# Minibinder changes against a Thermoplasma PPC domain-containing protein

The target is a PPC domain-containing protein from Thermoplasma.

Target sequence: MYSKIEGSIITARFDKETDFFTDLVDLCNKYEVKSGTVLWAIGMLKEFQIGYWNGNDYEKETFRERLELVSLHGSIAENDPRFHIHAAGARGNHGIVGGHLFSAKVDPLVEIQIMKITGFSMSRELDNSDGLYKLVIK

Starting binder: GSSRRLSRRERRRVYDELDYAESDAKSAIKYANAALSLLRSGSSAKEVRRKAEIALYYARRLVSRLEDVLKMLS

Predicted structure:
């Protein structure tokens, strides 16, 4: 993993065969990002596990081939679940699949930019009425 | 009640989550061992913490996947 910071903006390259979330956790820890934003990512992911909330649980599906990232963005909170990321990837036929990102592997690379937030904090709290972890801003 | 038969779709979902759970468990162990190795080599607390936090991430993801599996099997 290769990275640099300027002000609050962190830019990184994730390299082949790492789990995307391994590198994201490591990046956030390296720069002490407790609250933040995933602004964008481009490149390719494989073993792309996405979900759709059906009102009771996430219906998950995995796309094992390499996908071209069309969109990836989300929020970084202080507590579990630390990341809330939605992503969309294009298949070889240019069909697009997307949803709530649960897992993916980098192949051949990902470029990513995140923003560190220090002026307020973000956390997630379980709402027992619907079972969702909801954003709390302090 | 948990002796019910699973549909083909339910079986595939349970299989996939358990497969991911196994991978997360292996990653949690891998990064816990990396943290231990850094500690033994005299690395800084910050370096040890970075590896330990990756291990913690996978441990939490493992728990979440297993909770989902138990919900599917209820």
């Amino acid at each position: 993993m290769y990275s640099k910071i300027e002000g609050s903006i962190i830019t990184a390259r994730f390299d082949k065969e790492t789990d995307f979330f391994t590198d994201l956790v490591d990046l956030c820890n390296k720069y002490e990002v407790k609250s933040g934003t995933v602004l964008w990512a481009i490149g390719m992911l494989k073993e792309f596990q996405i979900g759709y909330w059906n009102g009771n649980d996430y219906e998950k599906e995995t796309f094992r081939e390499r996908l071209e990232l069309v969109s990836l963005h989300g929020s970084i909170a202080e507590n579990d679940p630390r990341f809330h990321i939605h992503a969309a990837g294009a298949r070889g036929n240019h069909g697009i699949v997307g949803g709530h990102l649960f897992s993916a592997k980098v192949d051949p690379l990902v470029e990513i930019q995140i923003m560190k937030i220090t002026g307020f904090s973000m956390s997630r709290e379980l709402d027992n009425s619907d079972g969702l972890y909801k954003l709390v801003i302090k | 009640g948990s002796s019910r038969r699973l549909s083909r779709r339910e079986r595939r979902r349970v299989y996939d989550e358990l497969d991911y759970a196994e991978s997360d468990a292996k990653s949690a162990i891998k990064y816990a061992n990396a943290a231990l190795s850094l500690l033994r080599s005299g690395s800084s607390a910050k370096e040890v913490r970075r590896k330990a936090e990756i291990a913690l991430y996978y441990a939490r993801r493992l728990v979440s996947r297993l909770e989902d599996v138990l919900k599917m099997l209820s």

All structures and effects on binding here are computational calls, based on how a model judges the interface, and none is measured.

## Contacts along both binder helices

The first mutant, R50→W in the binder's second helix, is predicted to weaken binding. The arginine forms a salt bridge with target D26, while the tryptophan lies against target N29 and K30. Binder E53 and I54 also lose some packing, so the bulky ring may disturb its neighbors. The starting design remains the incumbent.

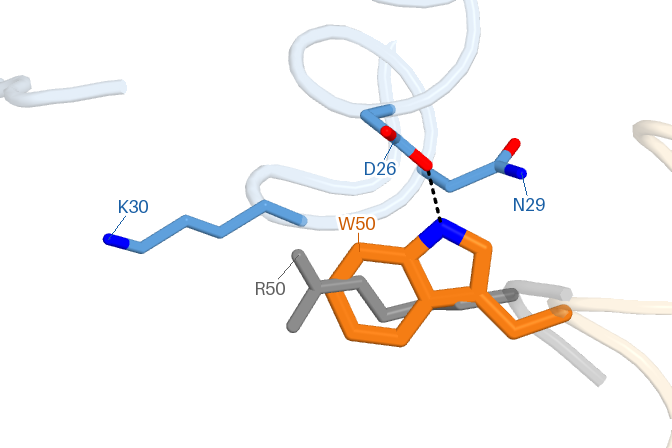
R50→W near target D26, N29 and K30, with the old side chain gray, the new one orange and target residues blue. Only one of the repeated predictions is pictured each time, with dashes for its possible hydrogen bonds; some don't hold up in repeat predictions, and the text doesn't count them.

The predicted effect of R13→K with D68→Q is a reduction in binding. In the first helix, R13 pairs with target D57 and hydrogen-bonds to the backbone of target Y58, whereas lysine only grazes target E59. In the second, Q68 trades a salt bridge with target K60 for hydrogen bonds to K60 and the Y58 backbone. Either lost charge pair could be responsible.

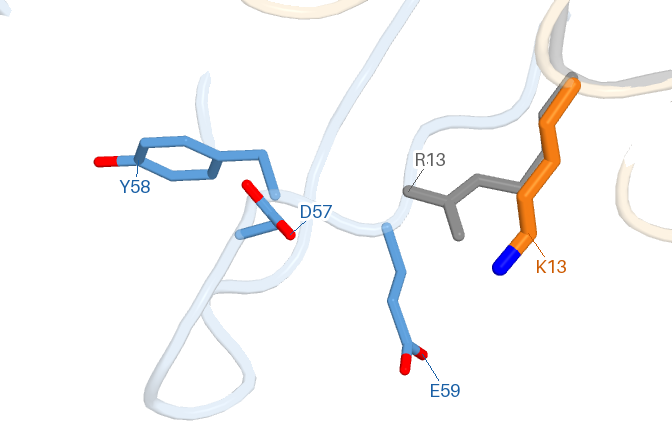
R13→K with target D57, Y58 and E59.

Y57→L comes out as strongly unfavorable in the model. The tyrosine, on the second helix, covers a hydrophobic patch of target F21, V25 and F83, and leucine reaches only F21. Binder E17 and Y20 lose contacts too, so both poorer coverage and a shifted pose may contribute.

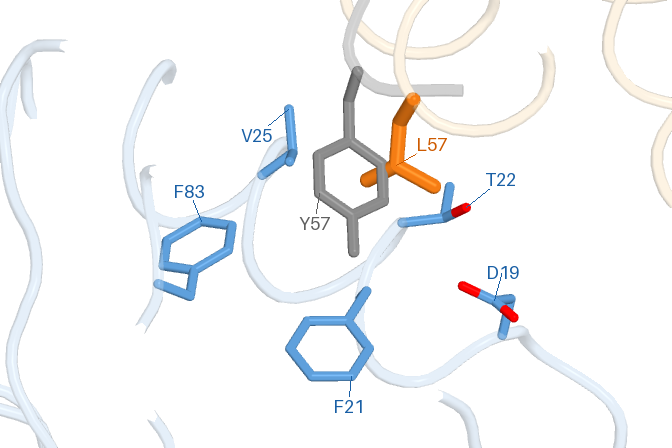
Y57→L with target D19, F21, T22, V25 and F83.

E53→T should bind about level with the incumbent. The glutamate both rests on target N29 and hydrogen-bonds to it, and threonine keeps just the packing. That bond seems to be worth little, as is common where water can take its place.

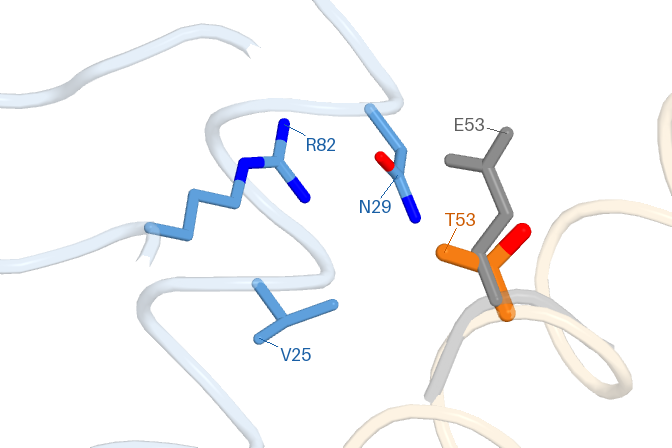
E53→T with target V25, N29 and R82.

The Y20→R mutant is expected to bind far worse. This first-helix tyrosine lies against target Q49 and S103 and hydrogen-bonds to T62. Arginine keeps the Q49 and T62 contacts and hydrogen-bonds to S103. The contacts hardly explain so large a drop, though a flexible, charged chain may suit this strand surface less than a flat ring.

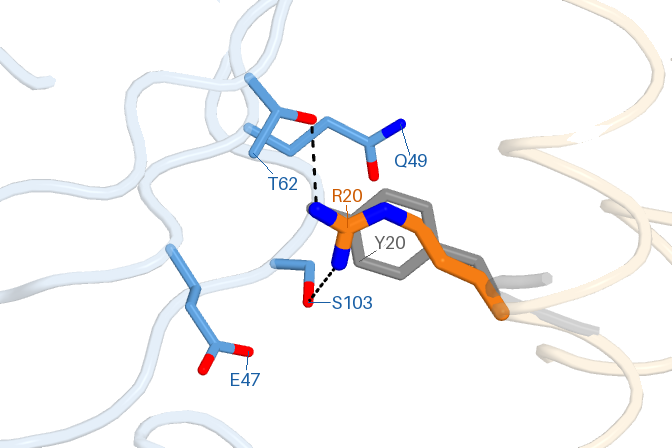
Y20→R with target E47, Q49, T62 and S103.

Y20→F together with E53→A is predicted to strengthen binding, and this mutant becomes the incumbent. Without the hydroxyl, F20 gives up the hydrogen bond to target T62 and the S103 contact, but spreads across E47, Q49, T62 and R64. A53 only brushes target V25 and N29. New salt bridges join binder R9 to target E61 and binder D19 to target R64. Broader ring packing is a plausible cause, but neither change is tested alone.

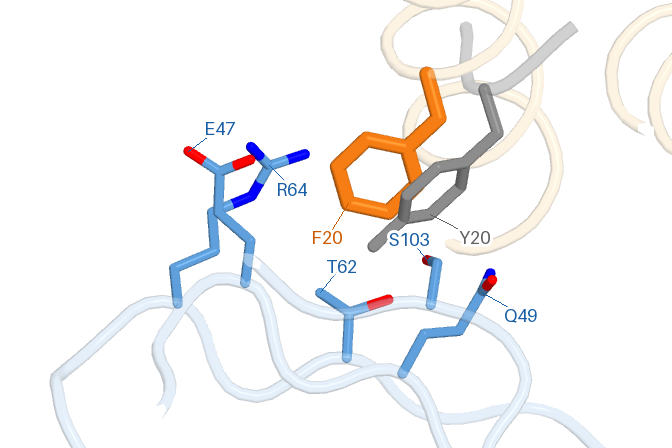
Y20→F with target E47, Q49, T62, R64 and S103.

## The hydrophobic patch and the charged surface beside it

Against the new incumbent, the computed effect of E17→N with Y57→I is a large reduction. E17 hydrogen-bonds to target Q49 and pairs with K60, while the shorter, neutral asparagine scarcely reaches Q49. Isoleucine keeps only target V25 from the tyrosine's contacts with F21, T22, V25 and F83. Both helices lose contacts, so the blame can't be divided.

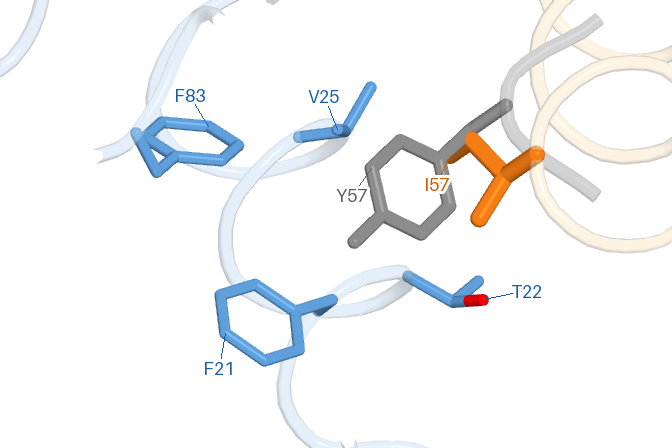
Y57→I with target F21, T22, V25 and F83.

The model rates R61→Y with D68→A as strongly unfavorable. These second-helix positions normally form salt bridges with target D19 and K60, respectively, and the changes remove both charges. The mutant has no reliably predicted placement on the target, so its new contacts can't be interpreted.

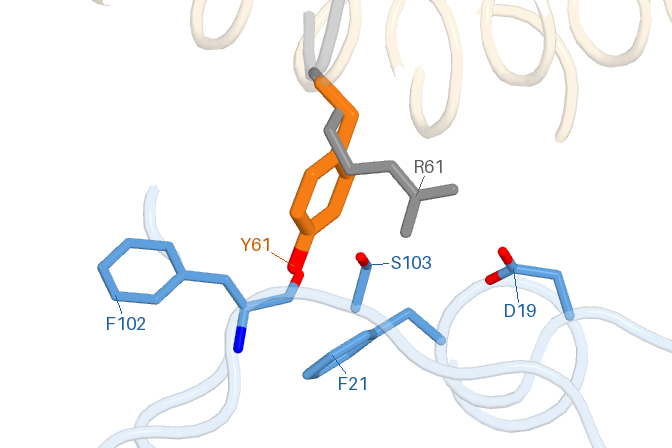
R61→Y, with the mutant laid onto the earlier design's pose, near target D19, F21, F102 and S103.

D16→R is expected to fall far behind the incumbent. The first-helix aspartate hydrogen-bonds to target T62 and pairs with R64, while arginine makes only a glancing contact with T62. The salt bridges from binder R9 and D19 disappear as well. Placing a positive charge beside target R64 probably unsettles this whole stretch.

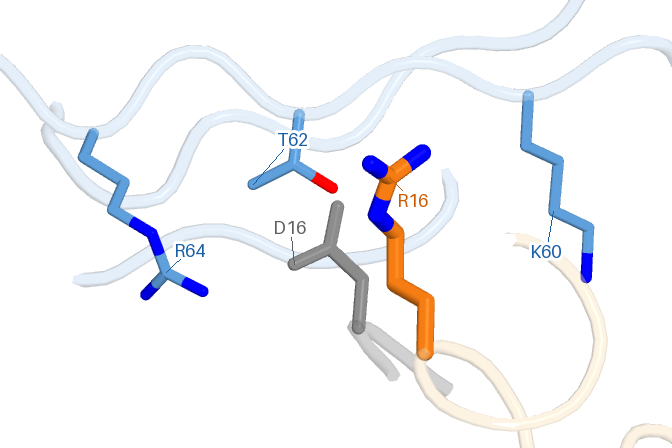
D16→R with target K60, T62 and R64.

The I54→L mutant probably binds worse, according to the model. Isoleucine sits in the second helix against target T22 and D26, and leucine keeps both while adding V25. The contacts don't explain the decline, but they do show that touching more residues needn't help.

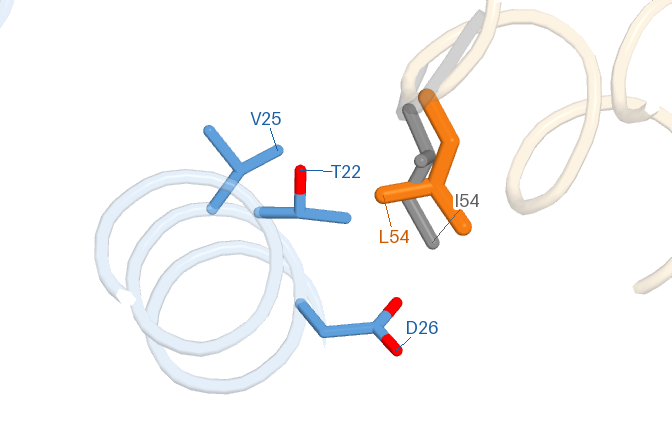
I54→L with target T22, V25 and D26.

Y58→L is predicted to strengthen binding and is carried forward in the incumbent, alongside F20 and A53. The second-helix tyrosine lies on target D19 and T22 and hydrogen-bonds to T22. Leucine keeps only the T22 packing, and binder D24 ends up near the like-charged target D19. Nothing in those contacts obviously accounts for a gain, though a compact hydrophobic side chain may sit more comfortably here.

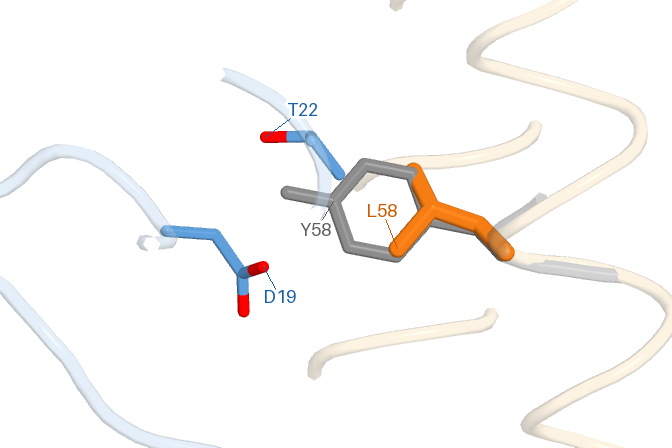
Y58→L with target D19 and T22.

## The second helix against the target's helix

Judged against this incumbent, the predicted effect of K46→R is neutral. The lysine forms a salt bridge with target E32, while arginine hydrogen-bonds to the backbone of target K30. One peripheral polar contact replaces another, and the lysine stays.

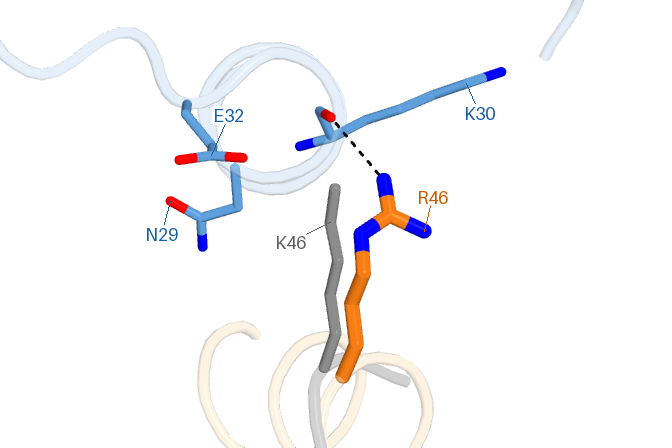
K46→R with target N29, K30 and E32.

The computed effect of K46→A is null too. Alanine loses the bridge to target E32 and makes no lasting contact of its own. This is the more informative test, because it suggests the bridge contributes little in the first place.

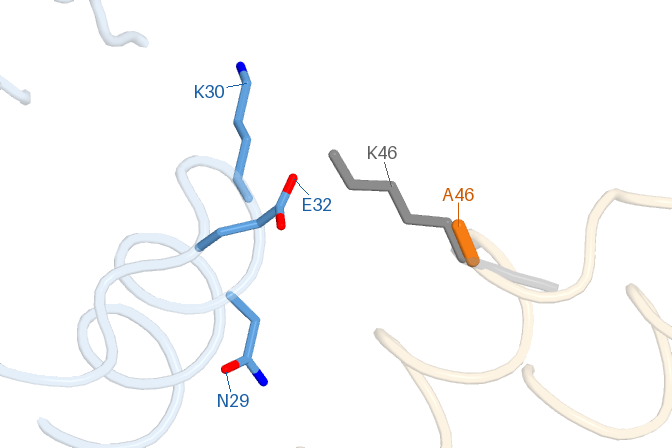
K46→A with target N29, K30 and E32.

L58→A should come out behind the incumbent. Leucine rests on target T22, but alanine has no consistent contact, and on the other helix binder R12 and F20 lose contacts as well. Taken with the tyrosine result, this suggests position 58 needs enough bulk to reach T22, with leucine the best fit of the three.

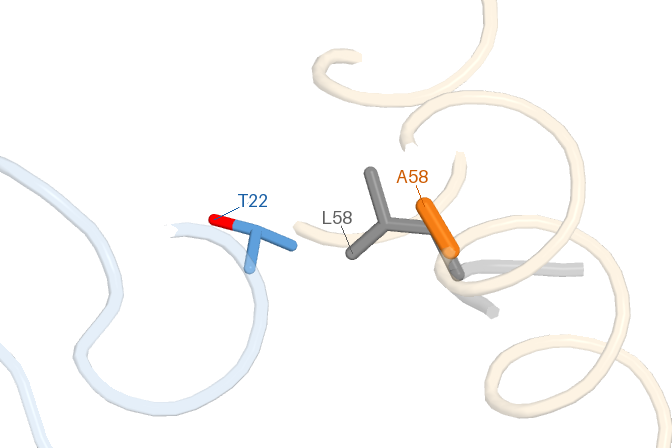
L58→A with target T22.

The I54→L mutant, now made with L58 in place, is expected to bind about equally. Leucine again adds target V25 to isoleucine's T22 and D26 contacts, and this time binder Y57 picks up T22. The earlier penalty may have depended on having tyrosine one turn away at 58. Neither background favors leucine, so I54 stays.

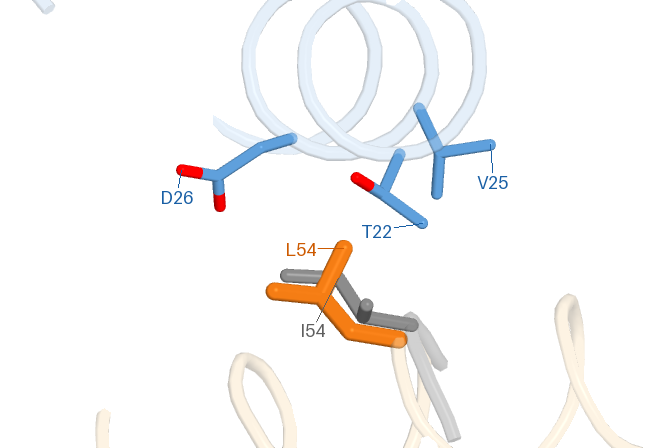
I54→L in the L58 background, with target T22, V25 and D26.

## Charged positions across the interface

R61→F with R65→H is predicted to weaken binding sharply. R61 pairs with target D19, and R65 hydrogen-bonds to target Q49 and S103. Phenylalanine settles against target F21 instead, while histidine hardly reaches Q49. The new hydrophobic contact apparently can't make up for the polar ones lost, though the cost can't be assigned to either change.

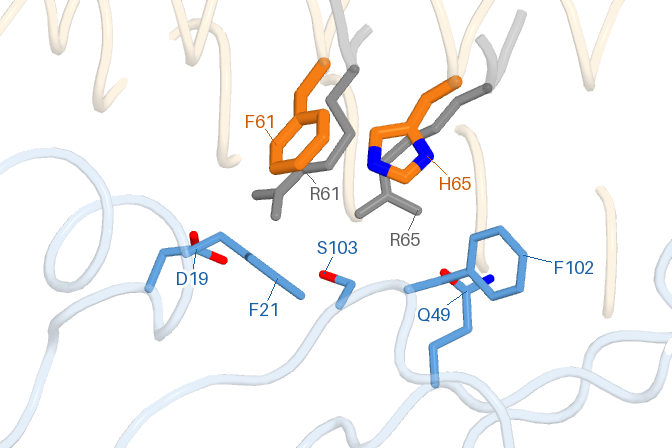
R61→F and R65→H with target D19, F21, Q49, F102 and S103.

The modelled effect of Y57→L with D68→Y is neutral, so neither is kept. Leucine loses target F83 but this time holds both F21 and V25. Y68 replaces the salt bridge to target K60 with packing on that lysine and a hydrogen bond to the target's Y58 backbone. Y57→L alone was very costly in the starting design, so either Y68 compensates or the intervening changes make leucine easier to accommodate.

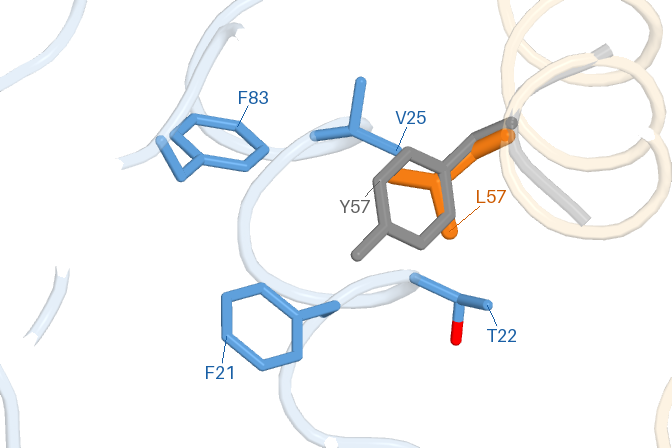
Y57→L with target F21, T22, V25 and F83.

R50→D registers as having little predicted effect, despite reversing the charge. The arginine pairs with target D26 and lies against K30, whereas aspartate just skims N29. The D26 bridge therefore looks dispensable in this background, and the earlier tryptophan penalty may owe more to bulk than to lost charge.

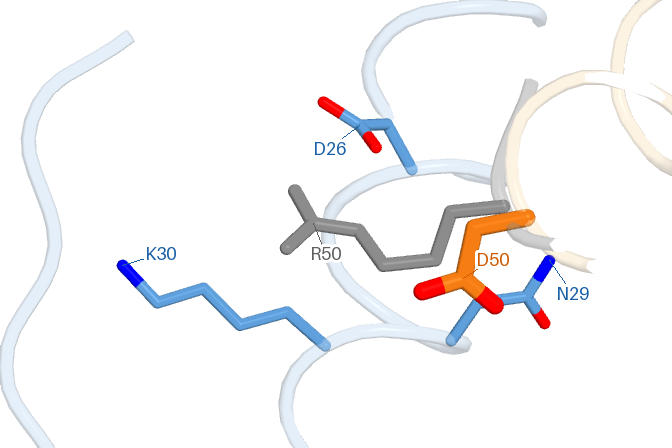
R50→D with target D26, N29 and K30.

D16→H with E17→N is expected to finish far behind the incumbent. The two acids form salt bridges with target R64 and K60, respectively, and E17 also hydrogen-bonds to Q49. Histidine only grazes target T62 and R64, and asparagine only grazes Q49. Binder F20 also loses its packing on Q49 and R64, which suggests the acids help hold the ring in place.

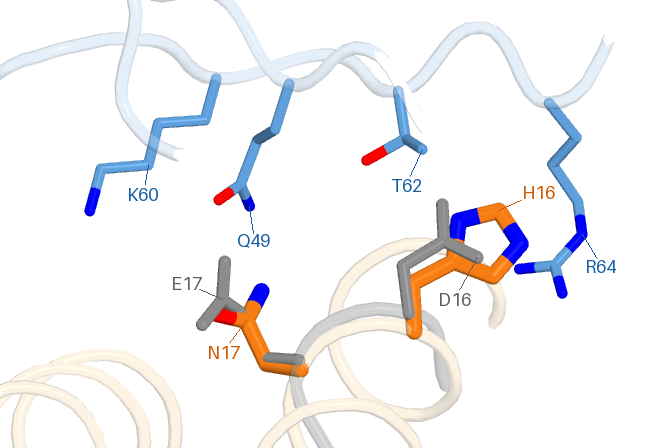
D16→H and E17→N with target Q49, K60, T62 and R64.

## What this target wants

The best design overall carries Y20→F, E53→A and Y58→L. It is predicted to bind far better than the start, with a confidently modelled interface.

Final binder: GSSRRLSRRERRRVYDELDFAESDAKSAIKYANAALSLLRSGSSAKEVRRKAAIALYLARRLVSRLEDVLKMLS

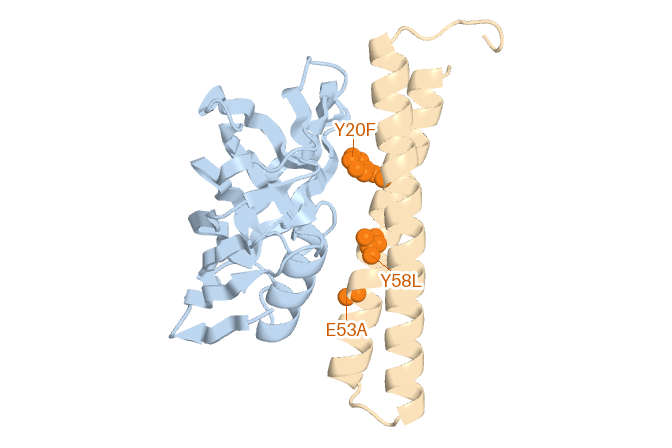
The final complex, with the target pale blue, the binder pale orange and side chains that differ from the start as orange spheres.

On the first helix, the predictions favor an aromatic ring at binder position 20, with phenylalanine spanning target E47, Q49, T62 and R64. They also favor acids at 16 and 17, facing target R64 and K60. Avoid arginine at 16 or 20. The case for E17 rests on double mutants.

On the second helix, they favor hydrophobic coverage: Y57 over target F21, V25 and F83, with I54 and L58 against T22. Alanine at 58 looks too small, and leucine at 57 holds level only in a later design that also carries Y68.

Binder R13, R61 and R65 are worth keeping for their polar contacts, especially R61's bridge to target D19, although each is replaced only alongside another change. D68 pairs with target K60, but may be replaceable by a side chain that packs there. Binder positions 46, 50 and 53 look the most forgiving, since their polar contacts with target E32, D26 and N29 can each be lost at little predicted cost, though tryptophan at 50 is best avoided.